Target, an archaeal HEPN domain-containing protein: MEKYIENLNKAAAMLQTADHLLYMTYPLIKEKRLLLKILNETYLAALSTVNAILQYEYVYKRISLYKSAQENMSVFKNKCAPRFGITEEQVKGLQTIFELAEKHKTSPFEFVRNNKIVIMSNALHTDTITVEKMKDFIILSKEILRKAETRIKSKQ

Starting design, a 63-residue minibinder: DDEDDEELSPEMEPAIRLFPDLVAILLGEEDDDDVVVLKITEEGKKKIMRVVRKYLKKLEKKQ

The two are predicted to dock like this:
Amino acid sequence: MEKYIENLNKAAAMLQTADHLLYMTYPLIKEKRLLLKILNETYLAALSTVNAILQYEYVYKRISLYKSAQENMSVFKNKCAPRFGITEEQVKGLQTIFELAEKHKTSPFEFVRNNKIVIMSNALHTDTITVEKMKDFIILSKEILRKAETRIKSKQ
Amino acid sequence: DDEDDEELSPEMEPAIRLFPDLVAILLGEEDDDDVVVLKITEEGKKKIMRVVRKYLKKLEKKQ
Repeated sequence: MEKYIENLNKAAAMLQTADHLLYMTYPLIKEKRLLLKILNETYLAALSTVNAILQYEYVYKRISLYKSAQENMSVFKNKCAPRFGITEEQVKGLQTIFELAEKHKTSPFEFVRNNKIVIMSNALHTDTITVEKMKDFIILSKEILRKAETRIKSKQ
Repeated sequence: DDEDDEELSPEMEPAIRLFPDLVAILLGEEDDDDVVVLKITEEGKKKIMRVVRKYLKKLEKKQ
């Protein structure tokens, strides 16, 4: 099985898990910590989708790959996304998911207040995690995965 | 160690607004259902305590 197909299948499974956690599990247990798990699953799915697109375009010799994730994200934004019909708004949304997930990973202090999760960065800036934000991230990630699958799986 | 000016930077503004809550959380004295700590690292405690001490020092100078 091609690596980019493995990454698409991984992304689909992770989004199915995130969707189930948000729409089936969270309403039953109402545990705010679950939103962090949903964020992580959605982040990994989005990352797997981007990696699938990059690998696919690399195998077909349309791009070069670099050692730095930042350079490869620039390649994704400038060369791959237009070819897959992924809009600049969708790329900005992906970057928001990645930035929030990384802030959570490195956060020295996280707490629930006013029915929201507050994440504090090492520079003491805050961001919030809410049910609505997770719904938006899942919708975005599913749309990008669908665009990836349409082009990668239908062309074969 | 850096001995910063009394003026707090804009990056510290969110922490200052949470100052009473931060003190209560760090000392373990606030057991309020409205605030639930999910994660705090030792490095995070040190950073926040540094901000808290600087702010208290500023308040003492007003007296």

The site lay on a stretch of the target running from the helix that carries H104 and K105, through a loop at S107 and P108, into strands spanning roughly F109 to T128. Nearby, R33 and L36 projected from another target helix. All structures and binding effects described here were computed, and none was measured. The starting design, which served as the first lead, could not be placed on the target with confidence.

In the E60A mutant, the binder's predicted hold on the target was essentially unchanged. The substitution removed a negative charge from the binder's third helix, but the complex remained too uncertain for contacts to be assigned. The starting design stayed the lead.

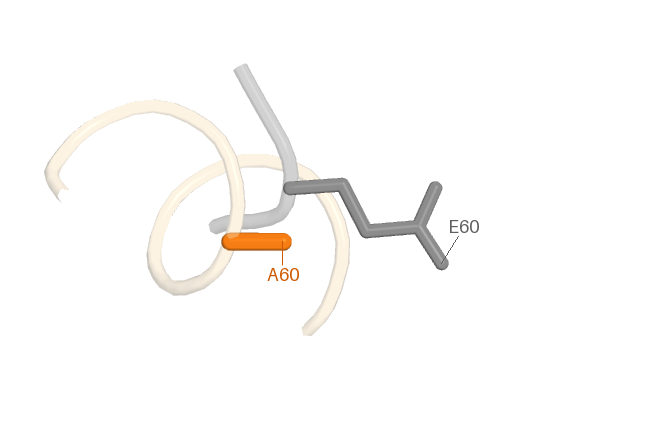
The E60A site, with no target residue near enough to draw; in the close-ups, old side chains are gray, new ones orange and target residues blue. Throughout, dashed lines are the polar contacts of just the one model drawn; the text counts only contacts that most of the models share.

The mutant combining E11D and I40M was predicted to bind much like the current lead. Contacts could now be described: D11, in the binder's second helix, grazed target H125, and M40, in the binder's strand, rested against target F109. Methionine is a plausible partner for an aromatic ring, but no clear gain followed, and neither substitution was kept.

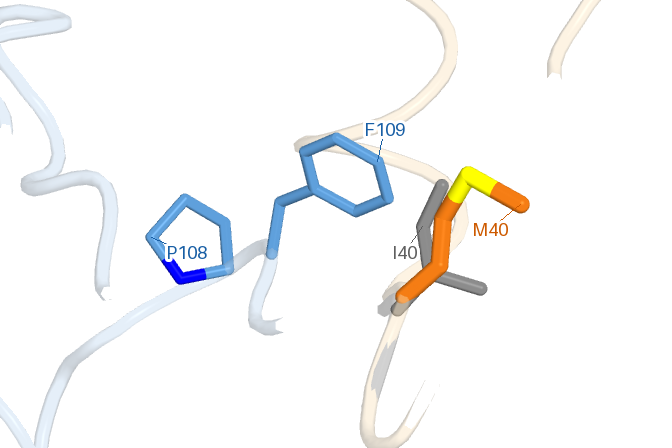
I40M, with target P108 and F109.

D32P together with I40L appeared beneficial to predicted binding. Where the starting design had offered no reliable pose, L40 now lay against target F109, while P32 sat in a binder loop without a lasting contact. Leucine may have fitted the ring well, and proline may have restricted a flexible, acidic loop, but the two effects could not be separated. This mutant became the current lead.

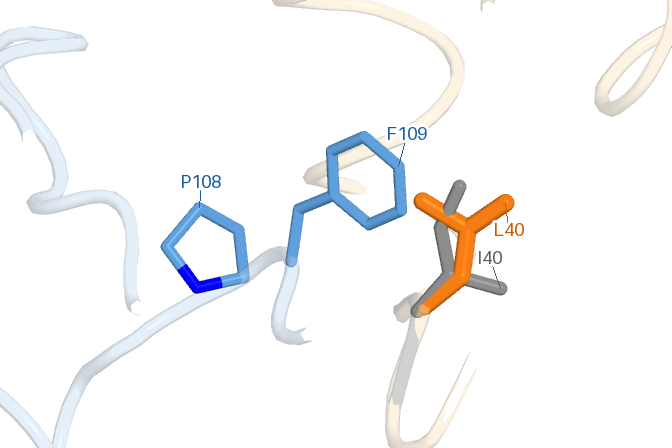
I40L, with target P108 and F109.

Incorporating E11R and L40E reduced the predicted affinity. In the lead, the backbone of binder E11 had hydrogen-bonded to target T126 and L40 had covered F109; the mutant had no dependable pose. Placing a carboxylate against a phenyl ring was probably costly, although the charge reversal at position 11 could also have contributed. Both were discarded.

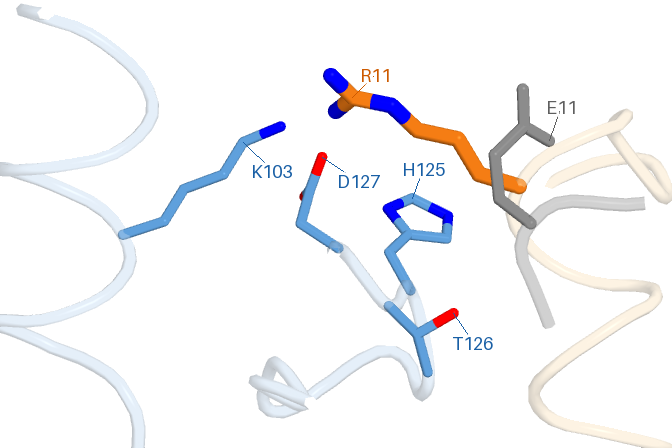
E11R, with target K103, H125, T126 and D127.

Following K39Q, the target was predicted to be bound less well than by the current lead. The side chain of K39, on the binder's strand, had hydrogen-bonded to the backbone of target H104 and S107 and lain along E110, with which it also paired backbone to backbone. With glutamine, the pose became uncertain. Carbonyls at the end of a helix are good partners for a positive charge, so the shorter, neutral amide may have removed support that this lead needed. Lysine was retained.

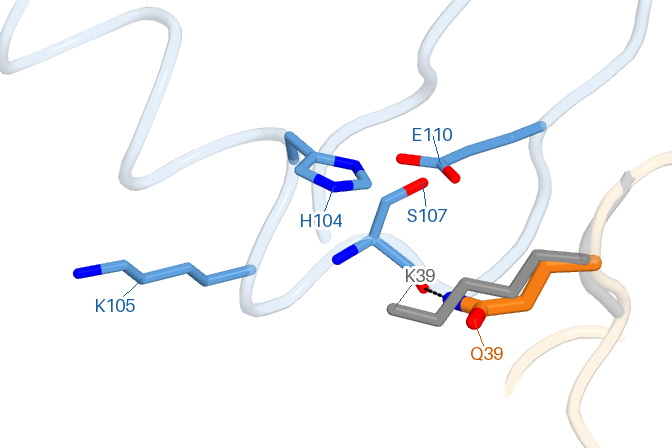
K39Q, with target H104, K105, S107 and E110.

In the A24G mutant, the modelled hold on the target was stronger. Neither alanine nor glycine at this position in the second helix made a steady contact. Elsewhere, binder E11, P14 and I25 gained packing against target H125, T126 and F109, respectively, while K39 lost its hydrogen bond to H104. Glycine usually destabilizes a helix, so the benefit was probably indirect, perhaps from letting this one settle differently. A24G was carried forward.

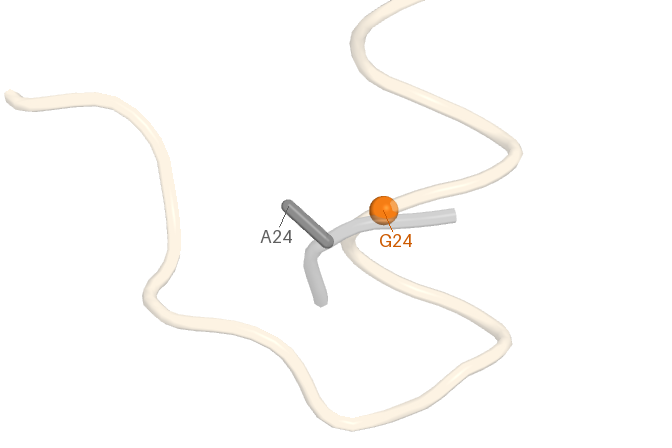
The A24G site, with no target residue near enough to draw.

The mutant carrying V36L and K39Q was about equal to the current lead in predicted binding. Binder L36 preserved valine's backbone pairing with target V112. Q39 kept the bonds to the S107 and E110 backbones but no longer packed along E110, and binder V52 gained contact with target L124. Glutamine was thus tolerated here, unlike before, possibly because A24G or V36L supplied other support. The lead was not replaced.

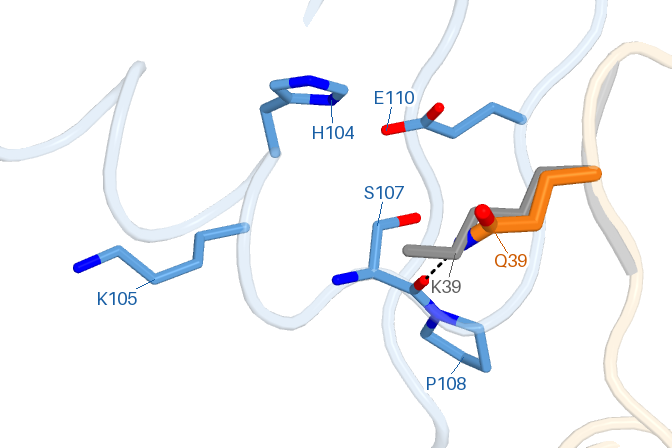
K39Q, with target H104, K105, S107, P108 and E110.

The pair E11D and G44A appeared detrimental to predicted binding. Binder E11 had packed against target H125, which the shorter aspartate scarcely reached. In the third helix, G44 had only brushed target P108 and N122, whereas A44 pressed on P108, and binder I25 lost its contact with F109. The added methyl group may have acted as a wedge, though the shortening at position 11 could share responsibility. Neither was kept.

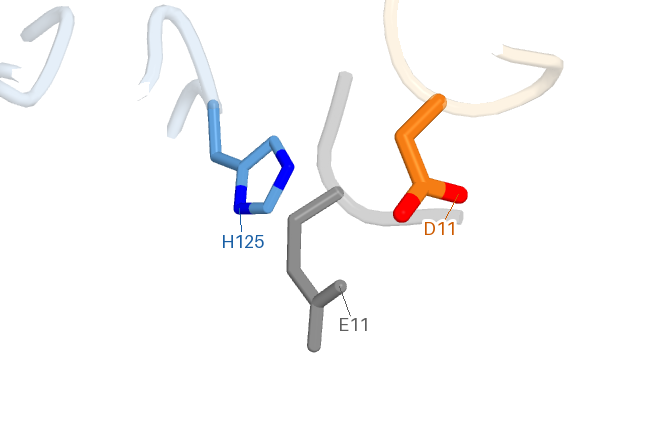
E11D, with target H125.

Incorporating L38M and K39L sharply reduced the predicted affinity, and no reliable pose remained. Binder L38 had nestled among target R33, E110, F111, V112 and I117, and both L38 and K39 had paired with the E110 backbone. A leucine side chain at position 39 could not hydrogen-bond to S107 as lysine and glutamine had, and flexible methionine may have been a poorer anchor at position 38. The pair was rejected.

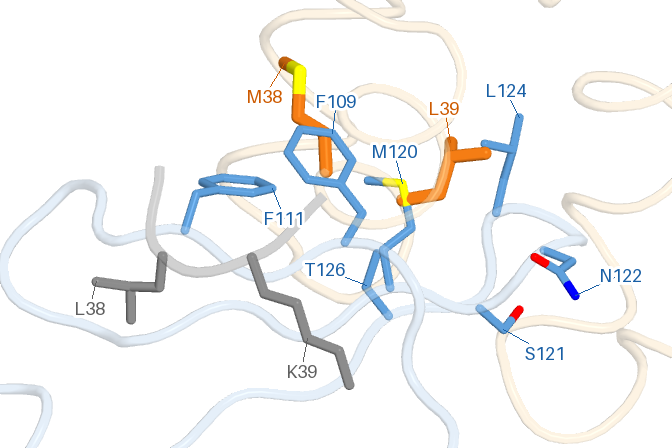
L38M and K39L laid onto the earlier design's pose, with target F109, F111, M120, S121, N122, L124 and T126.

Following V36Y, the target was expected to be bound less well than by the current lead. Tyrosine maintained the backbone pairing with target V112 and added packing on that residue, but binder P14 lost contact with target T126. The local contacts did not explain the decline, and valine stayed for this lead.

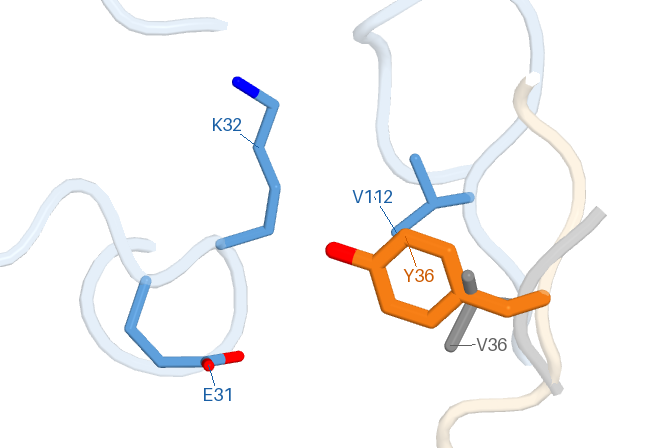
V36Y, with target E31, K32 and V112.

In the mutant with P20A and K47L, the predicted hold on the target was stronger, and the pose shifted. Binder P20 had made no steady contact, whereas A20 packed on target F111. In the third helix, K47 had lain against polar N122, and L47 instead met the target's L124. Binder F19 gained contacts with target F109, M120 and L124, while E11, P14 and L22 lost theirs with H125, T126 and F109. Removing a helical proline and replacing a charge with leucine may together have let the helices cover this nonpolar patch more effectively. Both substitutions entered the lead.

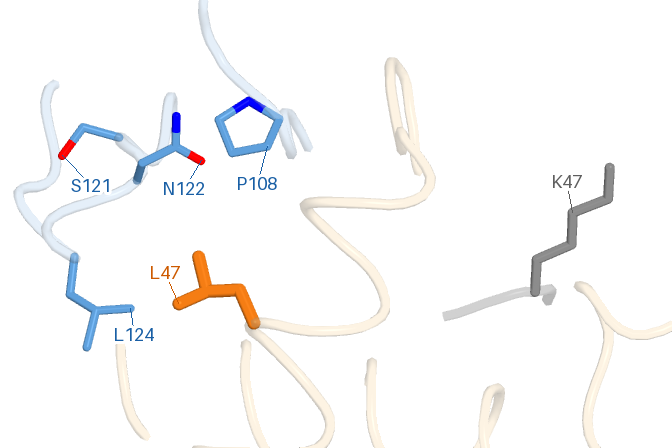
K47L, with the old binder laid onto the new pose and target P108, S121, N122 and L124 drawn.

The mutant combining D21L, V37Y and E43D was predicted to be a far weaker binder than the current lead, and could not be placed reliably. Binder D21 had formed a salt bridge with target R113, which leucine could not make. V37 had packed on F109 and hydrogen-bonded through its backbone to R33, in a space perhaps too tight for tyrosine. E43 had only skimmed P108 and N122. The first two substitutions were the likelier causes, but none was tested alone, and all were dropped.

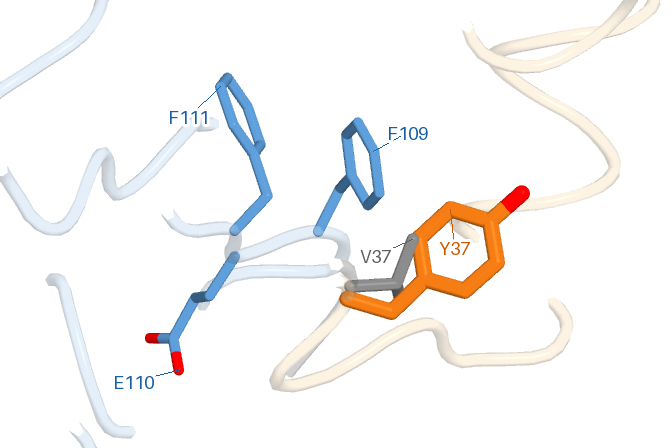
V37Y, with target F109, E110 and F111.

D33R with L38M appeared highly detrimental to predicted binding. In the binder's loop, D33 had packed on target R113 and bonded to the N114 backbone; the new arginine still touched both. M38 kept leucine's contacts, adding packing on target L36 and a backbone bond to target R33. However, binder V37 lost its own bond to that residue, and binder E29 lost its salt bridge with K116. A positive charge near target R113 and K116 may have disturbed the acidic loop, although methionine at position 38 had now figured in two poor mutants. The lead was unchanged.

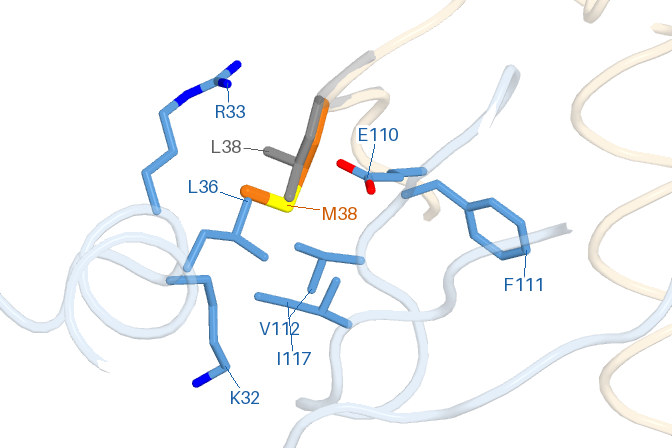
L38M, with target K32, R33, L36, E110, F111, V112 and I117.

Incorporating D34Q and L40M greatly reduced the predicted affinity. Binder D34 had been in marginal contact with target V112 and R113, and Q34 grazed only V112. M40 packed on F109 as leucine had, while binder A20 gained a backbone bond to R113 and D33 gained packing on N114. These contacts did not account for so large a loss; reduced negative charge and a looser fit on F109 were both possible causes. Neither substitution was retained.

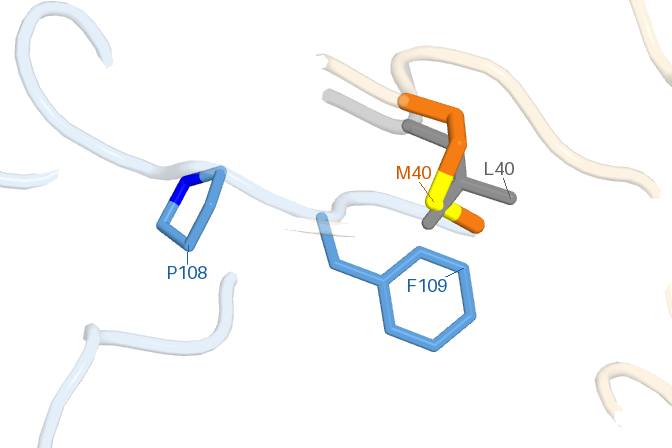
L40M, with target P108 and F109.

Following D33A, V36Y and I48V, the target was predicted to be bound better than by the current lead. Binder A33 still packed on R113 but gave up the bond to N114. Y36 added packing to its backbone pairing with V112, and V48, in the third helix, kept isoleucine's contact with F109. Binder A20 gained a backbone bond to R113, and L38 took over from V37 in bonding to target R33 while losing contact with F111. Since V36Y alone had weakened an earlier lead, its value probably depended on the shifted pose or on its companions. All three were carried forward.

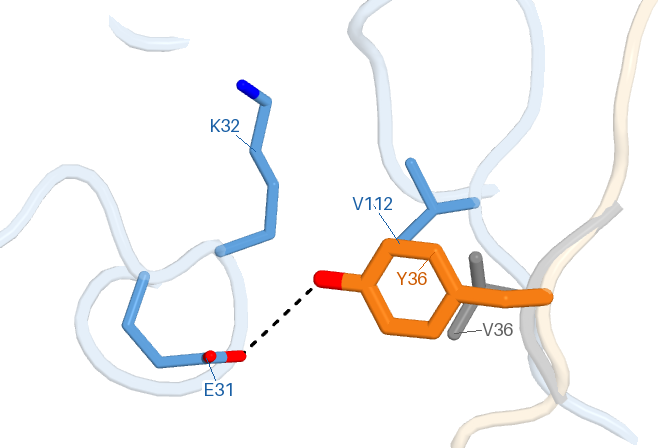
V36Y, with target E31, K32 and V112.

In the mutant with E43V and V48F, the predicted hold on the target was much weaker. Binder V43 packed on P108, which glutamate had only skimmed, and F48 met F109 as valine had. Extra nonpolar bulk may have crowded the third helix against the target, but the contacts alone did not establish this. Both were rejected.

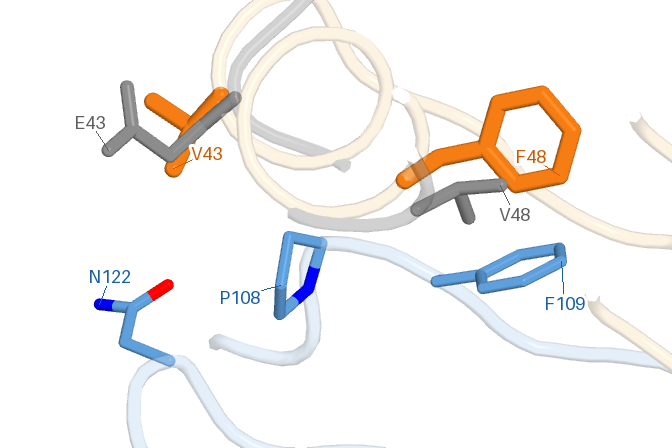
E43V and V48F, with target P108, F109 and N122.

The mutant carrying D31S, D34Y and L47F was expected to bind far more weakly than the current lead, and its pose was uncertain. Binder D31 had bonded through its backbone to target R113, D34 had brushed V112 and R113, and L47 had packed on L124. The loss of two negative charges near R113 could have been responsible, as could a ring too large for the space beside L124. None was kept.

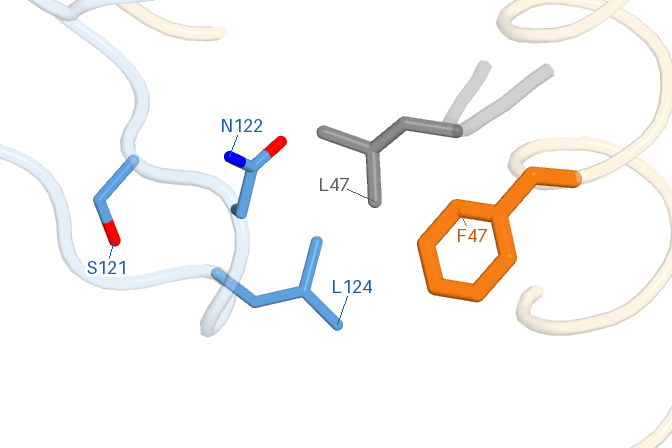
L47F laid onto the earlier design's pose, with target S121, N122 and L124.

D31E together with L59E appeared beneficial to predicted binding. Binder E31 preserved the backbone bond to target R113, and position 59, in the third helix, made no steady contact with either side chain. The contacts therefore offered no explanation, although a longer acidic side chain or greater negative charge might have suited the basic site. Both substitutions were kept.

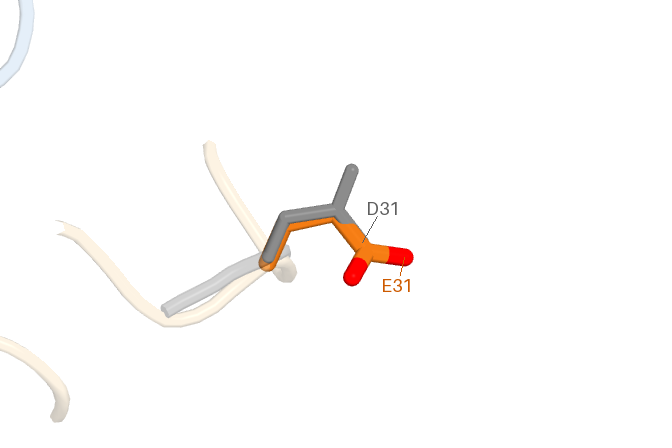
The D31E site, with no target residue near enough to draw.

That mutant was the best design overall, with a confidently modelled interface and far better predicted binding than the start. It carried P20A, A24G, D31E, D32P, D33A, V36Y, I40L, K47L, I48V and L59E.

Final design: DDEDDEELSPEMEPAIRLFADLVGILLGEEEPADVYVLKLTEEGKKLVMRVVRKYLKKEEKKQ

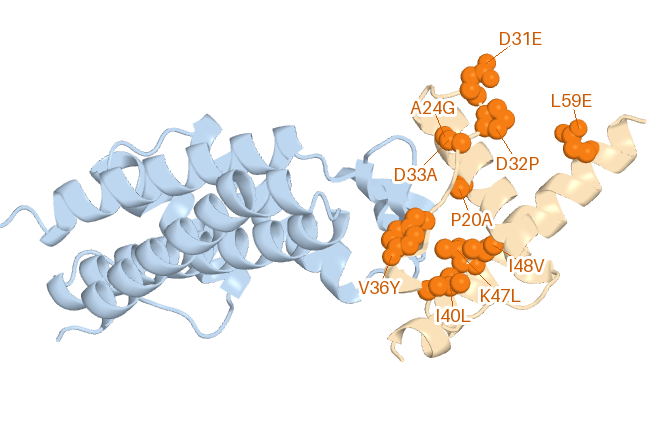
The whole final complex, with the target pale blue, the binder pale orange and the side chains that differ from the start as orange spheres.

Taken together, the predictions favored a binder that paired a strand with the target's backbone, using positions 36, 38, 39 and 41 opposite target V112, E110 and P108. Leucine was favored at position 38, beside target R33 and I117, and lysine at position 39, where it reached the backbone of H104, K105 and S107. The nonpolar patch of target F109, F111, M120 and L124 was covered by binder F19 and by aliphatic side chains, including I16, A20, V23, V37, L40, L47, V48 and V51. Target R113 and K116 were met by acidic residues, with binder D21 bridging to R113 and E29 to both.

The predictions disfavored mutants that put a charge against F109, a positive residue in the acidic loop, or leucine in place of D21 or K39. They also disfavored those with methionine at position 38, aromatic rings at positions 37, 47 or 48, or added nonpolar bulk against P108. These warnings came from combined substitutions, so individual blame remained uncertain. A new contact did not by itself signal better predicted binding, and the same substitution could fare differently as its surroundings changed.